# Designing a minibinder for bacterial excinuclease ABC subunit C

The target is bacterial excinuclease ABC subunit C, possibly a single domain of it.

Target sequence: MPENPFKYVYILRSLEYPDRHYTGCTDDLEARLKKHNQGDVPHTVKFRPWQIQTAVSFRSEAKARAFEKYLKSGSGREFARRHF

Starting binder: DEEIDEFMKAKIKLFKRFGFDPKADDDEFEILMPLEDGKKRIIKIRKENGKAIAELFLIDKDKKTLIEEMEEELDIQ

Folding the sequences together gives this model.
């Protein structure tokens, strides 16, 4: 059985600042969320604690990165606001 | 439920854009959306025989309930 073959694109939502979101990509969703909430990610430390709003798994790293790039664009943020 | 249908259709559009093109092998992806009280929603979308099949599950502790299922033909040309 291969080690986790999936790439996850995720959106975090701040529990204390509900309009604050963060989009990232990782091989290990649980570990990455823990890292954000432990204060080990400078970009997200100010708005802790975070929860996962949506996560999408891909078997293809190329597709995962394309989706991450889309979510960080203006149209991708609007899509996520409406549908996630 | 119309709101659930719109929700599912949006996710199928996402699969079509970022999942697989018509020339790709069958594959799948999952969308995980945690809810309050430890509950979560999972949408599993797979390509099968030229169609996108999407299943929406509610996970409540160890109970998994199929809430909605949709099938849509993939854009093949």
């Amino acid at each position: 059985m291969p080690e986790n073959p999936f790439k996850y694109v995720y959106i975090l939502r701040s529990l204390e600042y509900p309009d604050r979101h963060y989009t990232g990509c990782t091989d290990d969703l649980e570990a990455r969320l823990k890292k954000h909430n432990q204060g080990d990610v400078p970009h997200t430390v100010k708005f802790r604690p975070w929860q996962i709003q949506t996560a999408v798994s891909f078997r293809s790293e190329a597709k995962a990165r394309a989706f991450e790039k889309y979510l960080k664009s203006g149209s991708g943020r609007e899509f996520a606001r409406r549908h996630f | 439920d119309e709101e659930i249908d719109e929700f599912m259709k949006a996710k199928i559009k996402l699969f079509k854009r970022f999942g697989f093109d018509p020339k790709a092998d069958d594959d799948e992806f999952e969308i995980l959306m945690p809810l309050e009280d430890g509950k979560k929603r999972i949408i599993k979308i797979r390509k099968e025989n030229g169609k996108a099949i999407a299943e929406l599950f509610l996970i409540d502790k160890d109970k998994k309930t199929l809430i909605e299922e949709m099938e849509e033909e993939l854009d093949i040309q």

All structures and binding effects described here are computed predictions, not measurements.

## 1. Ala10→Phe + Ile31→Met

Q: The binder's Ala10, in its first helix, touches target His83, and its Ile31, in its first strand, touches target Val56. What happens with phenylalanine and methionine there?

A: The pair is expected to hurt, so the starting binder remains the working design. The mutant cannot be placed reliably on the target, leaving the cause unclear.

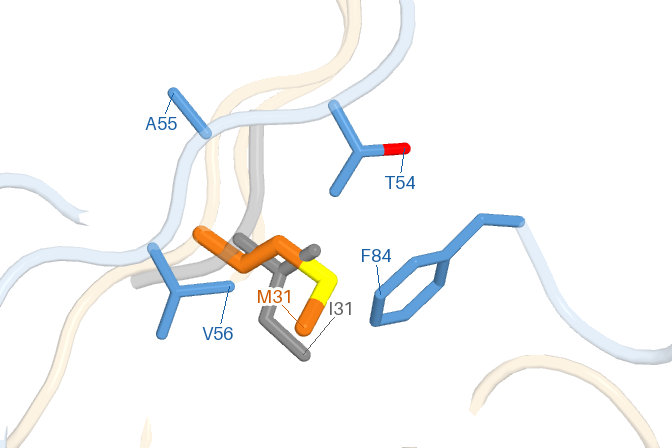
Binder Ile31→Met near target Thr54, Val56 and Phe84, with the old side chain gray, the new one orange and target residues blue. Here and below, any dashes link polar atoms that lie close in one sampled model; the discussion ignores those that don't recur across predictions.

## 2. Arg17→Tyr

Q: Arg17 in the binder's helix rests against target Tyr70. How does an aromatic ring fare in its place?

A: Predicted binding stays about level, and arginine is retained. The tyrosine makes no lasting contact, which suggests this position contributes little.

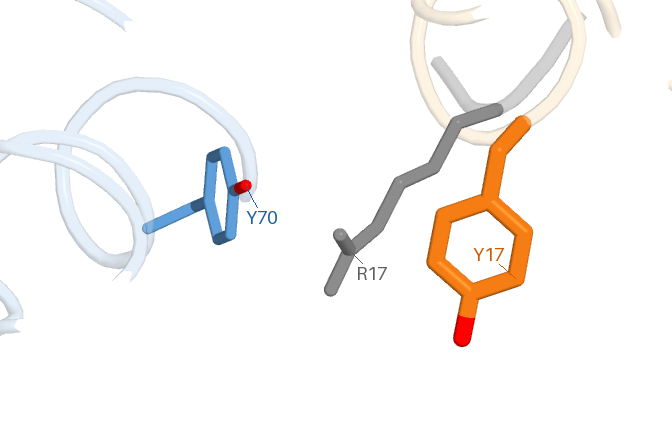
Binder Arg17→Tyr with target Tyr70.

## 3. Leu14→Phe + Glu30→Gln

Q: The binder's helical Leu14 nestles among target Phe67, Phe79 and Phe84, while its Glu30 hydrogen-bonds through the backbone to target Ser57. What do phenylalanine and glutamine bring?

A: They are expected to make little difference and are dropped. Binder Phe14 trades target Phe84 for Tyr70, and neighbouring contacts shift, perhaps cancelling out. Glutamine preserves the backbone bonds, which need no particular side chain.

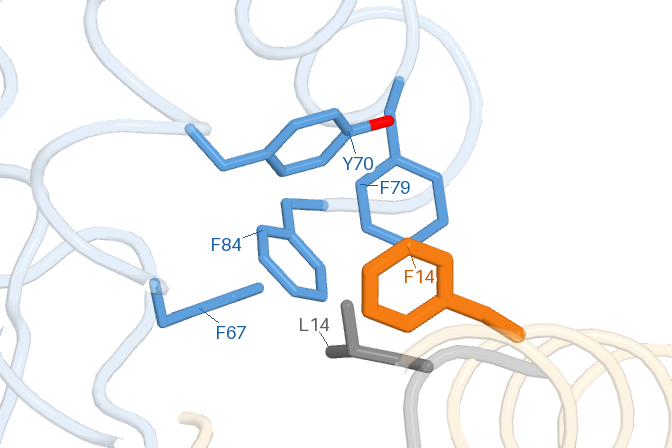
Binder Leu14→Phe among target Phe67, Tyr70, Phe79 and Phe84.

## 4. Phe18→Tyr + Phe29→Val

Q: From the binder's helix, Phe18 meets target Phe58, Ala66, Phe67 and Tyr70; from its strand, Phe29 meets target Val56. What if the first gains a hydroxyl and the second shrinks?

A: No real shift is expected, and neither change is kept. The tyrosine loses target Phe58 and Ala66, while the valine touches Phe58 instead of Val56, possibly compensating.

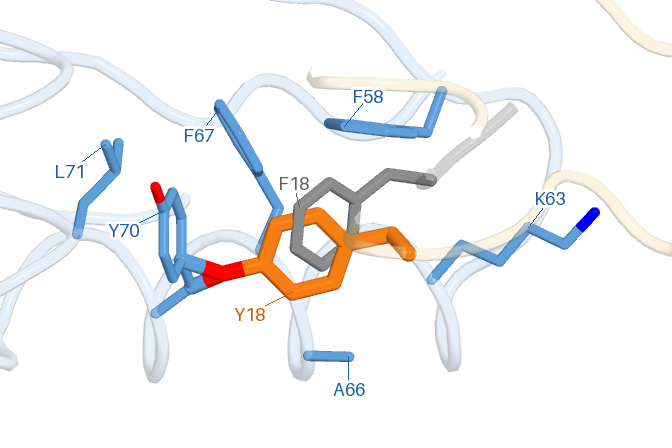
Binder Phe18→Tyr beside target Phe58, Ala66, Phe67 and Tyr70.

## 5. Lys13→Ala

Q: Lys13 lies in the binder's helix without a persistent target contact. Does trimming it matter?

A: The expected effect is neutral, so lysine stays. Alanine also leaves the target alone, probably explaining the indifference.

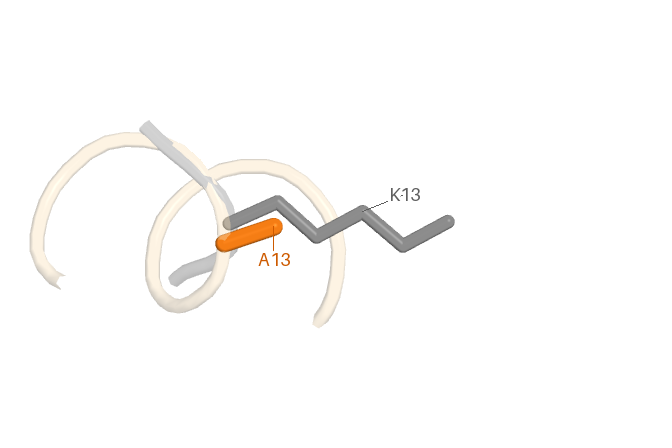
Binder Lys13→Ala, with no target residue near enough to show.

## 6. Ala10→Pro

Q: Binder Ala10 leans on target His83. What does a rigid proline do at this helical position?

A: It is expected to help greatly and joins the working design. Proline reaches target Phe79 as well as His83, and binder Glu28 settles against target Arg59. Although proline often disrupts helices, its compact nonpolar ring may suit this aromatic patch.

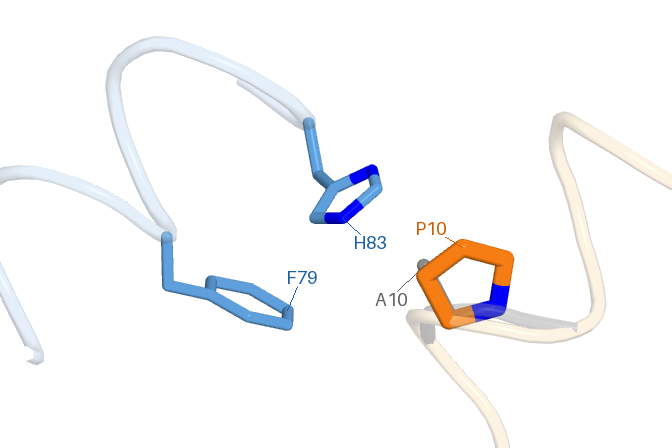
Binder Ala10→Pro with target Phe79 and His83.

## 7. Pro10→Thr

Q: Binder Pro10 now spans target Phe79 and His83. How does the branched, polar threonine compare?

A: This mutant is expected to hurt badly, so proline stays. Threonine holds only target His83, and binder Phe18 loses target Ala66, although binder Arg17 gains a hydrogen bond to target Tyr70. Losing Phe79 is a plausible cause.

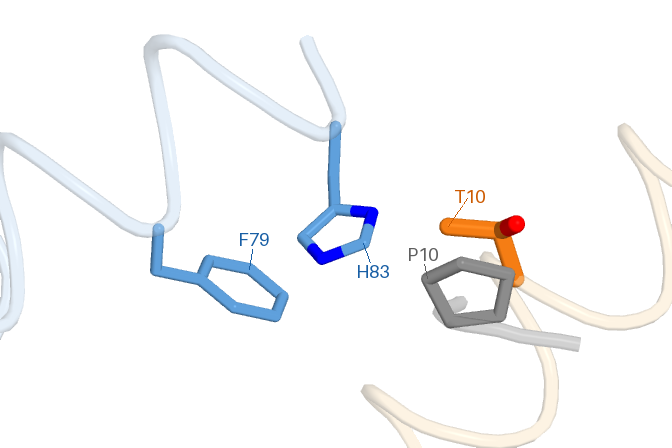
Binder Pro10→Thr beside target Phe79 and His83.

## 8. Ile31→Trp

Q: Ile31 on the binder's strand sits against target Val56. What comes of a much larger side chain?

A: Tryptophan is expected to hurt and is discarded. It keeps target Val56, reaches Phe79 and Phe84, and hydrogen-bonds to Thr54. However, binder Lys11 and Leu14 both lose target Phe84, so the bulky ring may displace more useful packing than it adds.

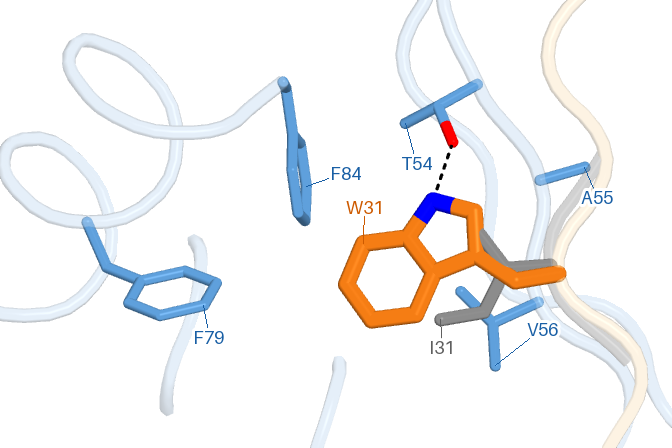
Binder Ile31→Trp among target Thr54, Val56, Phe79 and Phe84.

## 9. Phe20→Tyr

Q: Phe20, in a binder loop, only grazes target Lys63. Does adding a hydroxyl alter anything?

A: Binding is expected to hold steady, and phenylalanine remains. Tyrosine is just as marginal, its hydroxyl apparently finding no partner on the target.

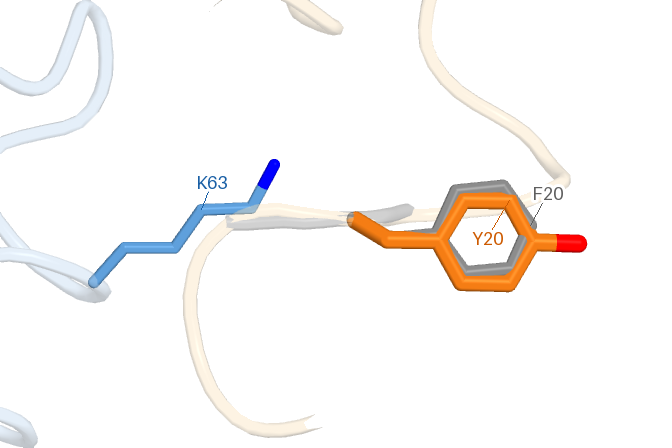
Binder Phe20→Tyr near target Lys63.

## 10. Asp21→Trp

Q: The binder's loop residue Asp21 lies against target Lys63. What if a large ring replaces the acid?

A: Little net effect is expected, and the change is dropped. Tryptophan stays off the target, and binder Asp27 loses its salt bridge to target Lys63. Other contacts rearrange, and gains such as binder Phe15 meeting target Val56 may offset the losses.

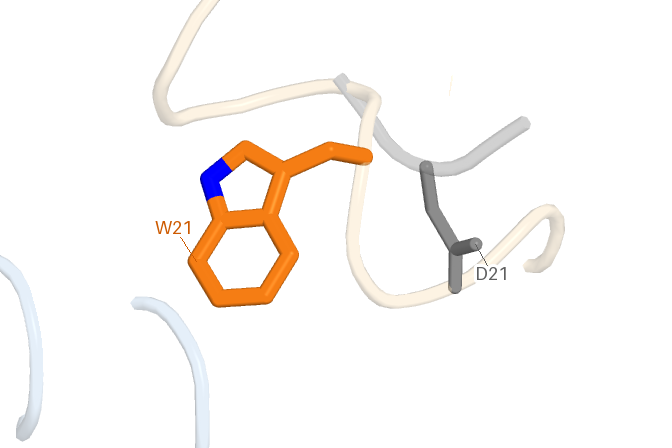
Binder Asp21→Trp, with the old binder overlaid on the new pose and no target residue close enough to draw.

## 11. Phe29→Met

Q: Phe29 on the binder's strand contacts target Val56. How does a flexible methionine perform?

A: The change is expected to help and is carried forward. Methionine touches both target Val56 and Phe58, whereas phenylalanine and the earlier valine each met one or the other. Bridging them probably outweighs the lost backbone hydrogen bond between binder Gly19 and target Lys63.

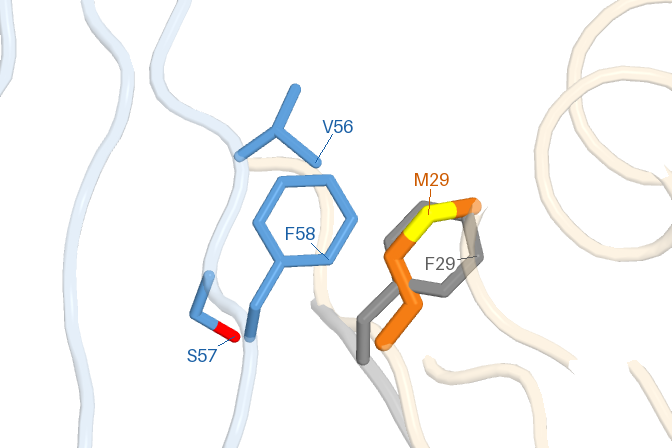
Binder Phe29→Met alongside target Val56, Ser57 and Phe58.

## 12. Arg17→Gln + Leu32→Tyr

Q: Binder Arg17 touches target Tyr70, while binder Leu32 lies against target Ala55 and pairs with its backbone. What follows from glutamine and tyrosine?

A: Together they are expected neither to help nor to hurt, so the working design stands. Glutamine lets go of target Tyr70, while tyrosine keeps the Ala55 contacts and adds target Ile52. Binder Gly19 regains its bond to target Lys63. Gains and losses may balance.

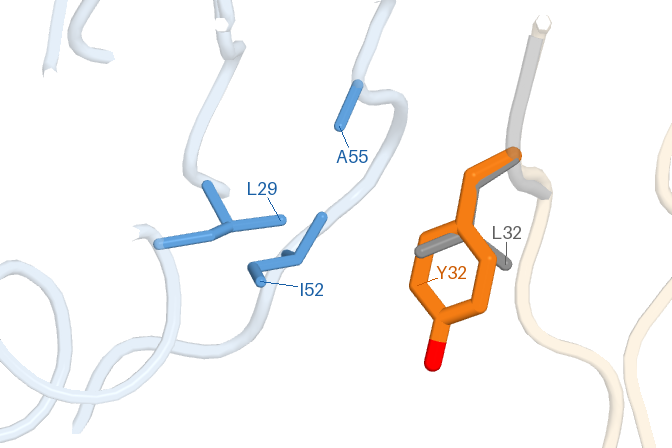
Binder Leu32→Tyr with target Leu29, Ile52 and Ala55.

## 13. Lys11→Met + Gly19→Ala

Q: In the binder's helix, Lys11 hydrogen-bonds to the backbone of target His83 and touches Phe84. Binder Gly19 skims target Phe58 and Lys63. What if both become more hydrophobic?

A: This pair is expected to help, and both changes are adopted. Methionine lies against target His83 and Phe84; alanine meets target Phe58 and makes a backbone hydrogen bond to Lys63. Binder Met33 also gains target Thr54 and Phe84. Fuller nonpolar packing is the likely reason, though neither change can be credited alone.

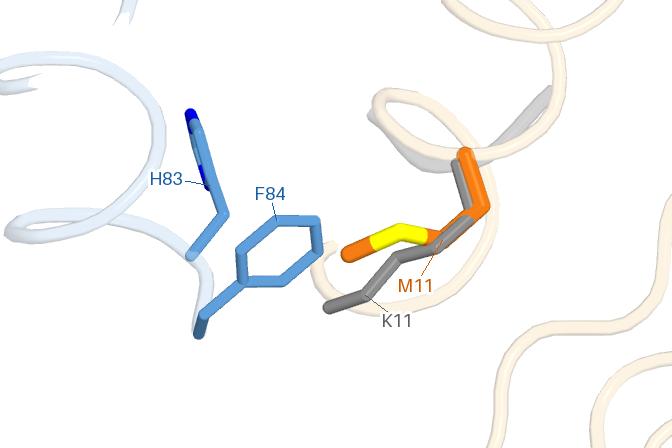
Binder Lys11→Met beside target His83 and Phe84.

## 14. Ala19→Asn

Q: Binder Ala19 now touches target Phe58 and bonds to Lys63. How does a larger, polar residue fare?

A: Asparagine is expected to hurt, so alanine stays. The local contacts survive, but binder Leu14 loses target Phe84. The extra bulk may nudge the helix.

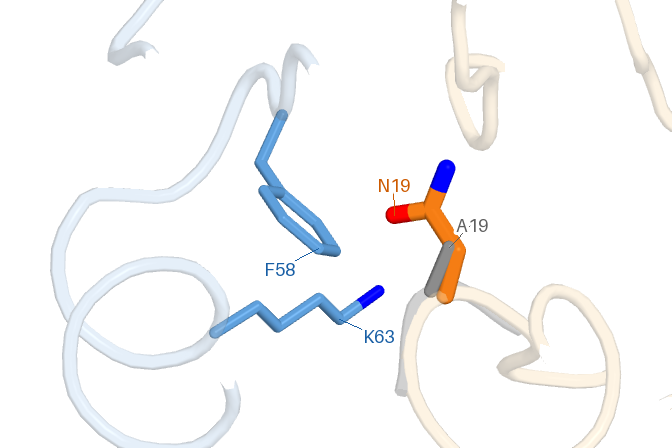
Binder Ala19→Asn with target Phe58 and Lys63.

## 15. Pro10→Ala

Q: Binder Pro10 still rests on target Phe79 and His83. What happens when the original alanine returns?

A: Predicted binding is about the same, and proline is retained. Unlike at the start, alanine reaches both target Phe79 and His83, and binder Met11 gains Phe79 too. This suggests that covering Phe79 matters more than proline itself, and that a change's value depends on its surroundings.

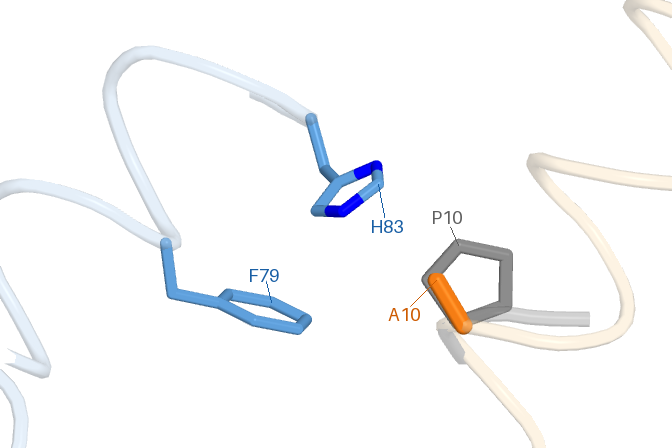
Binder Pro10→Ala near target Phe79 and His83.

## 16. Glu28→Gln

Q: Glu28 on the binder's strand touches target Phe6 and forms a salt bridge with target Arg59. What does removing its charge do?

A: No appreciable difference is expected, and glutamate remains. Glutamine hydrogen-bonds to target Arg59 but leaves Phe6, and binder Asp27 loses its bridge to target Lys63. These charge pairs appear dispensable.

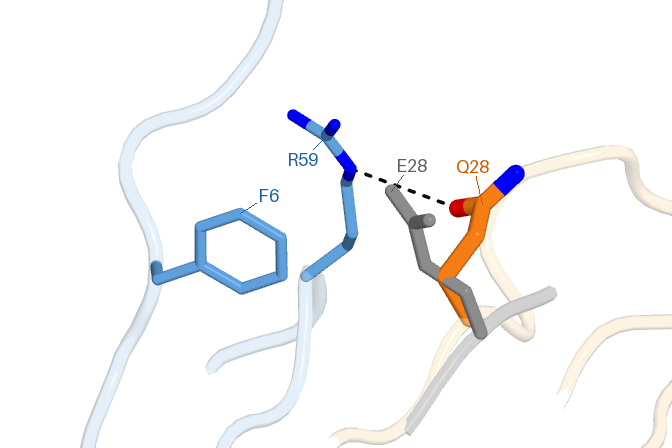
Binder Glu28→Gln with target Phe6 and Arg59.

## 17. Ala19→Pro

Q: Binder Ala19 ends the helix, against target Phe58 and bonded to Lys63. What is the effect of proline here?

A: It is expected to hurt and is not kept. The backbone bond persists, but binder positions 18 and 19 lose target Phe58, binder Leu14 loses target Phe84, and binder Arg17 loses target Tyr70. Proline, which lacks a backbone NH, probably distorts this turn.

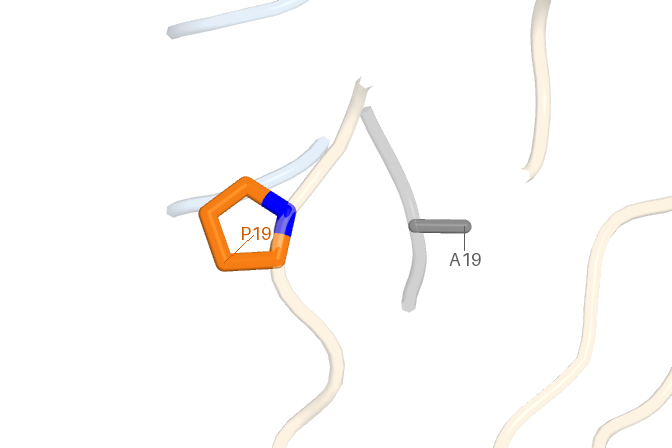
Binder Ala19→Pro, with the old binder superimposed on the new pose and no target residue within drawing range.

## 18. Glu3→Ala + Ile31→Val

Q: The binder's helical Glu3 has no regular target partner, and its Ile31 touches target Val56. What if both are shortened?

A: The mutant is expected to bind much as before, and neither change is taken up. Alanine stays clear of the target, while valine keeps target Val56, apparently doing isoleucine's job. Binder Asp26 gains a salt bridge to target Lys63 without evident benefit.

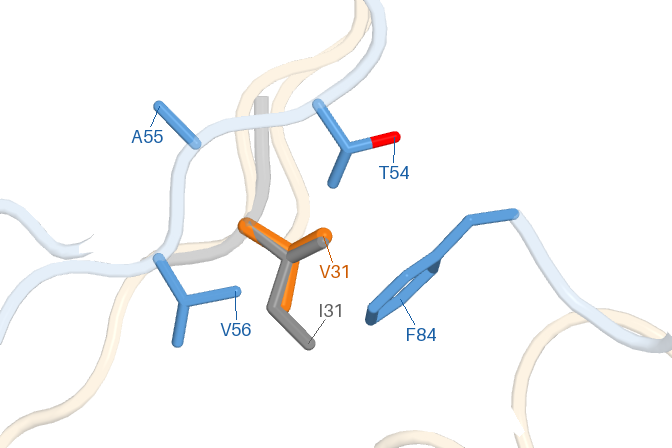
Binder Ile31→Val near target Thr54, Ala55, Val56 and Phe84.

## 19. Asp21→Glu

Q: In the working design, loop residue Asp21 only brushes target Lys63. What does a longer acid do?

A: The expected result is a tie, so aspartate stays. Glutamate reaches target Lys63 and forms a salt bridge, but the cost of ordering and dehydrating flexible charged groups may cancel the gain.

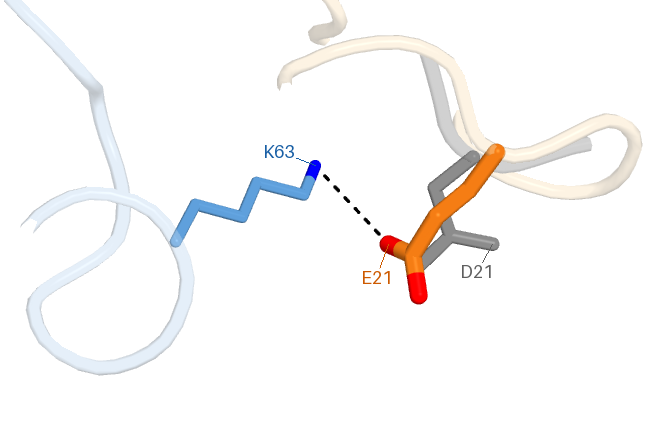
Binder Asp21→Glu beside target Lys63.

## What this target wants

The best design carries Ala10→Pro + Lys11→Met + Gly19→Ala + Phe29→Met. It is predicted to bind far better than the start, with a confidently modelled interface.

Final sequence: DEEIDEFMKPMIKLFKRFAFDPKADDDEMEILMPLEDGKKRIIKIRKENGKAIAELFLIDKDKKTLIEEMEEELDIQ

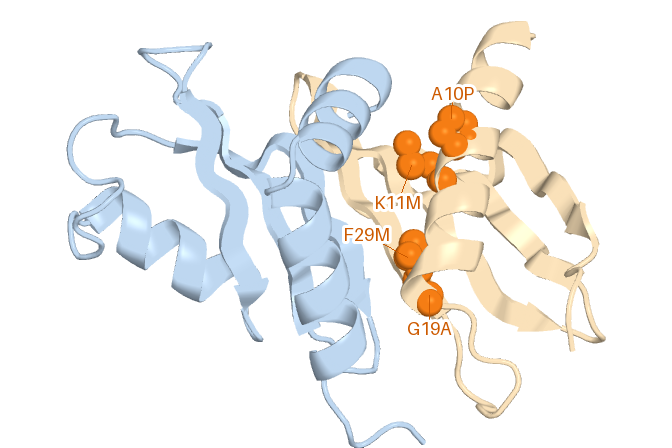
The whole final complex, with the target pale blue, the binder pale orange and side chains that differ from the start as orange spheres.

The predictions favor a binder helix that covers the target's aromatic surface with nonpolar side chains. Binder Leu14 and Phe18 sit at its centre, between them meeting target Phe58, Phe67, Tyr70, Phe79 and Phe84. Binder position 10 does best with a compact residue reaching both target Phe79 and His83: proline, or alanine in the later design. Methionine at 11 and alanine at 19 are favored as a pair.

They also favor a binder strand whose backbone at positions 30 and 32 pairs with target Ser57 and Ala55. On that strand, a flexible methionine at 29 spans target Val56 and Phe58, and isoleucine or valine suffices at 31.

The binder residues to avoid are threonine at 10, asparagine or proline at 19, tryptophan at 31, and phenylalanine at 10 combined with methionine at 31. Adding or removing salt bridges to target Arg59 and Lys63 does little to predicted binding, so well-fitted nonpolar packing appears the better place to spend effort.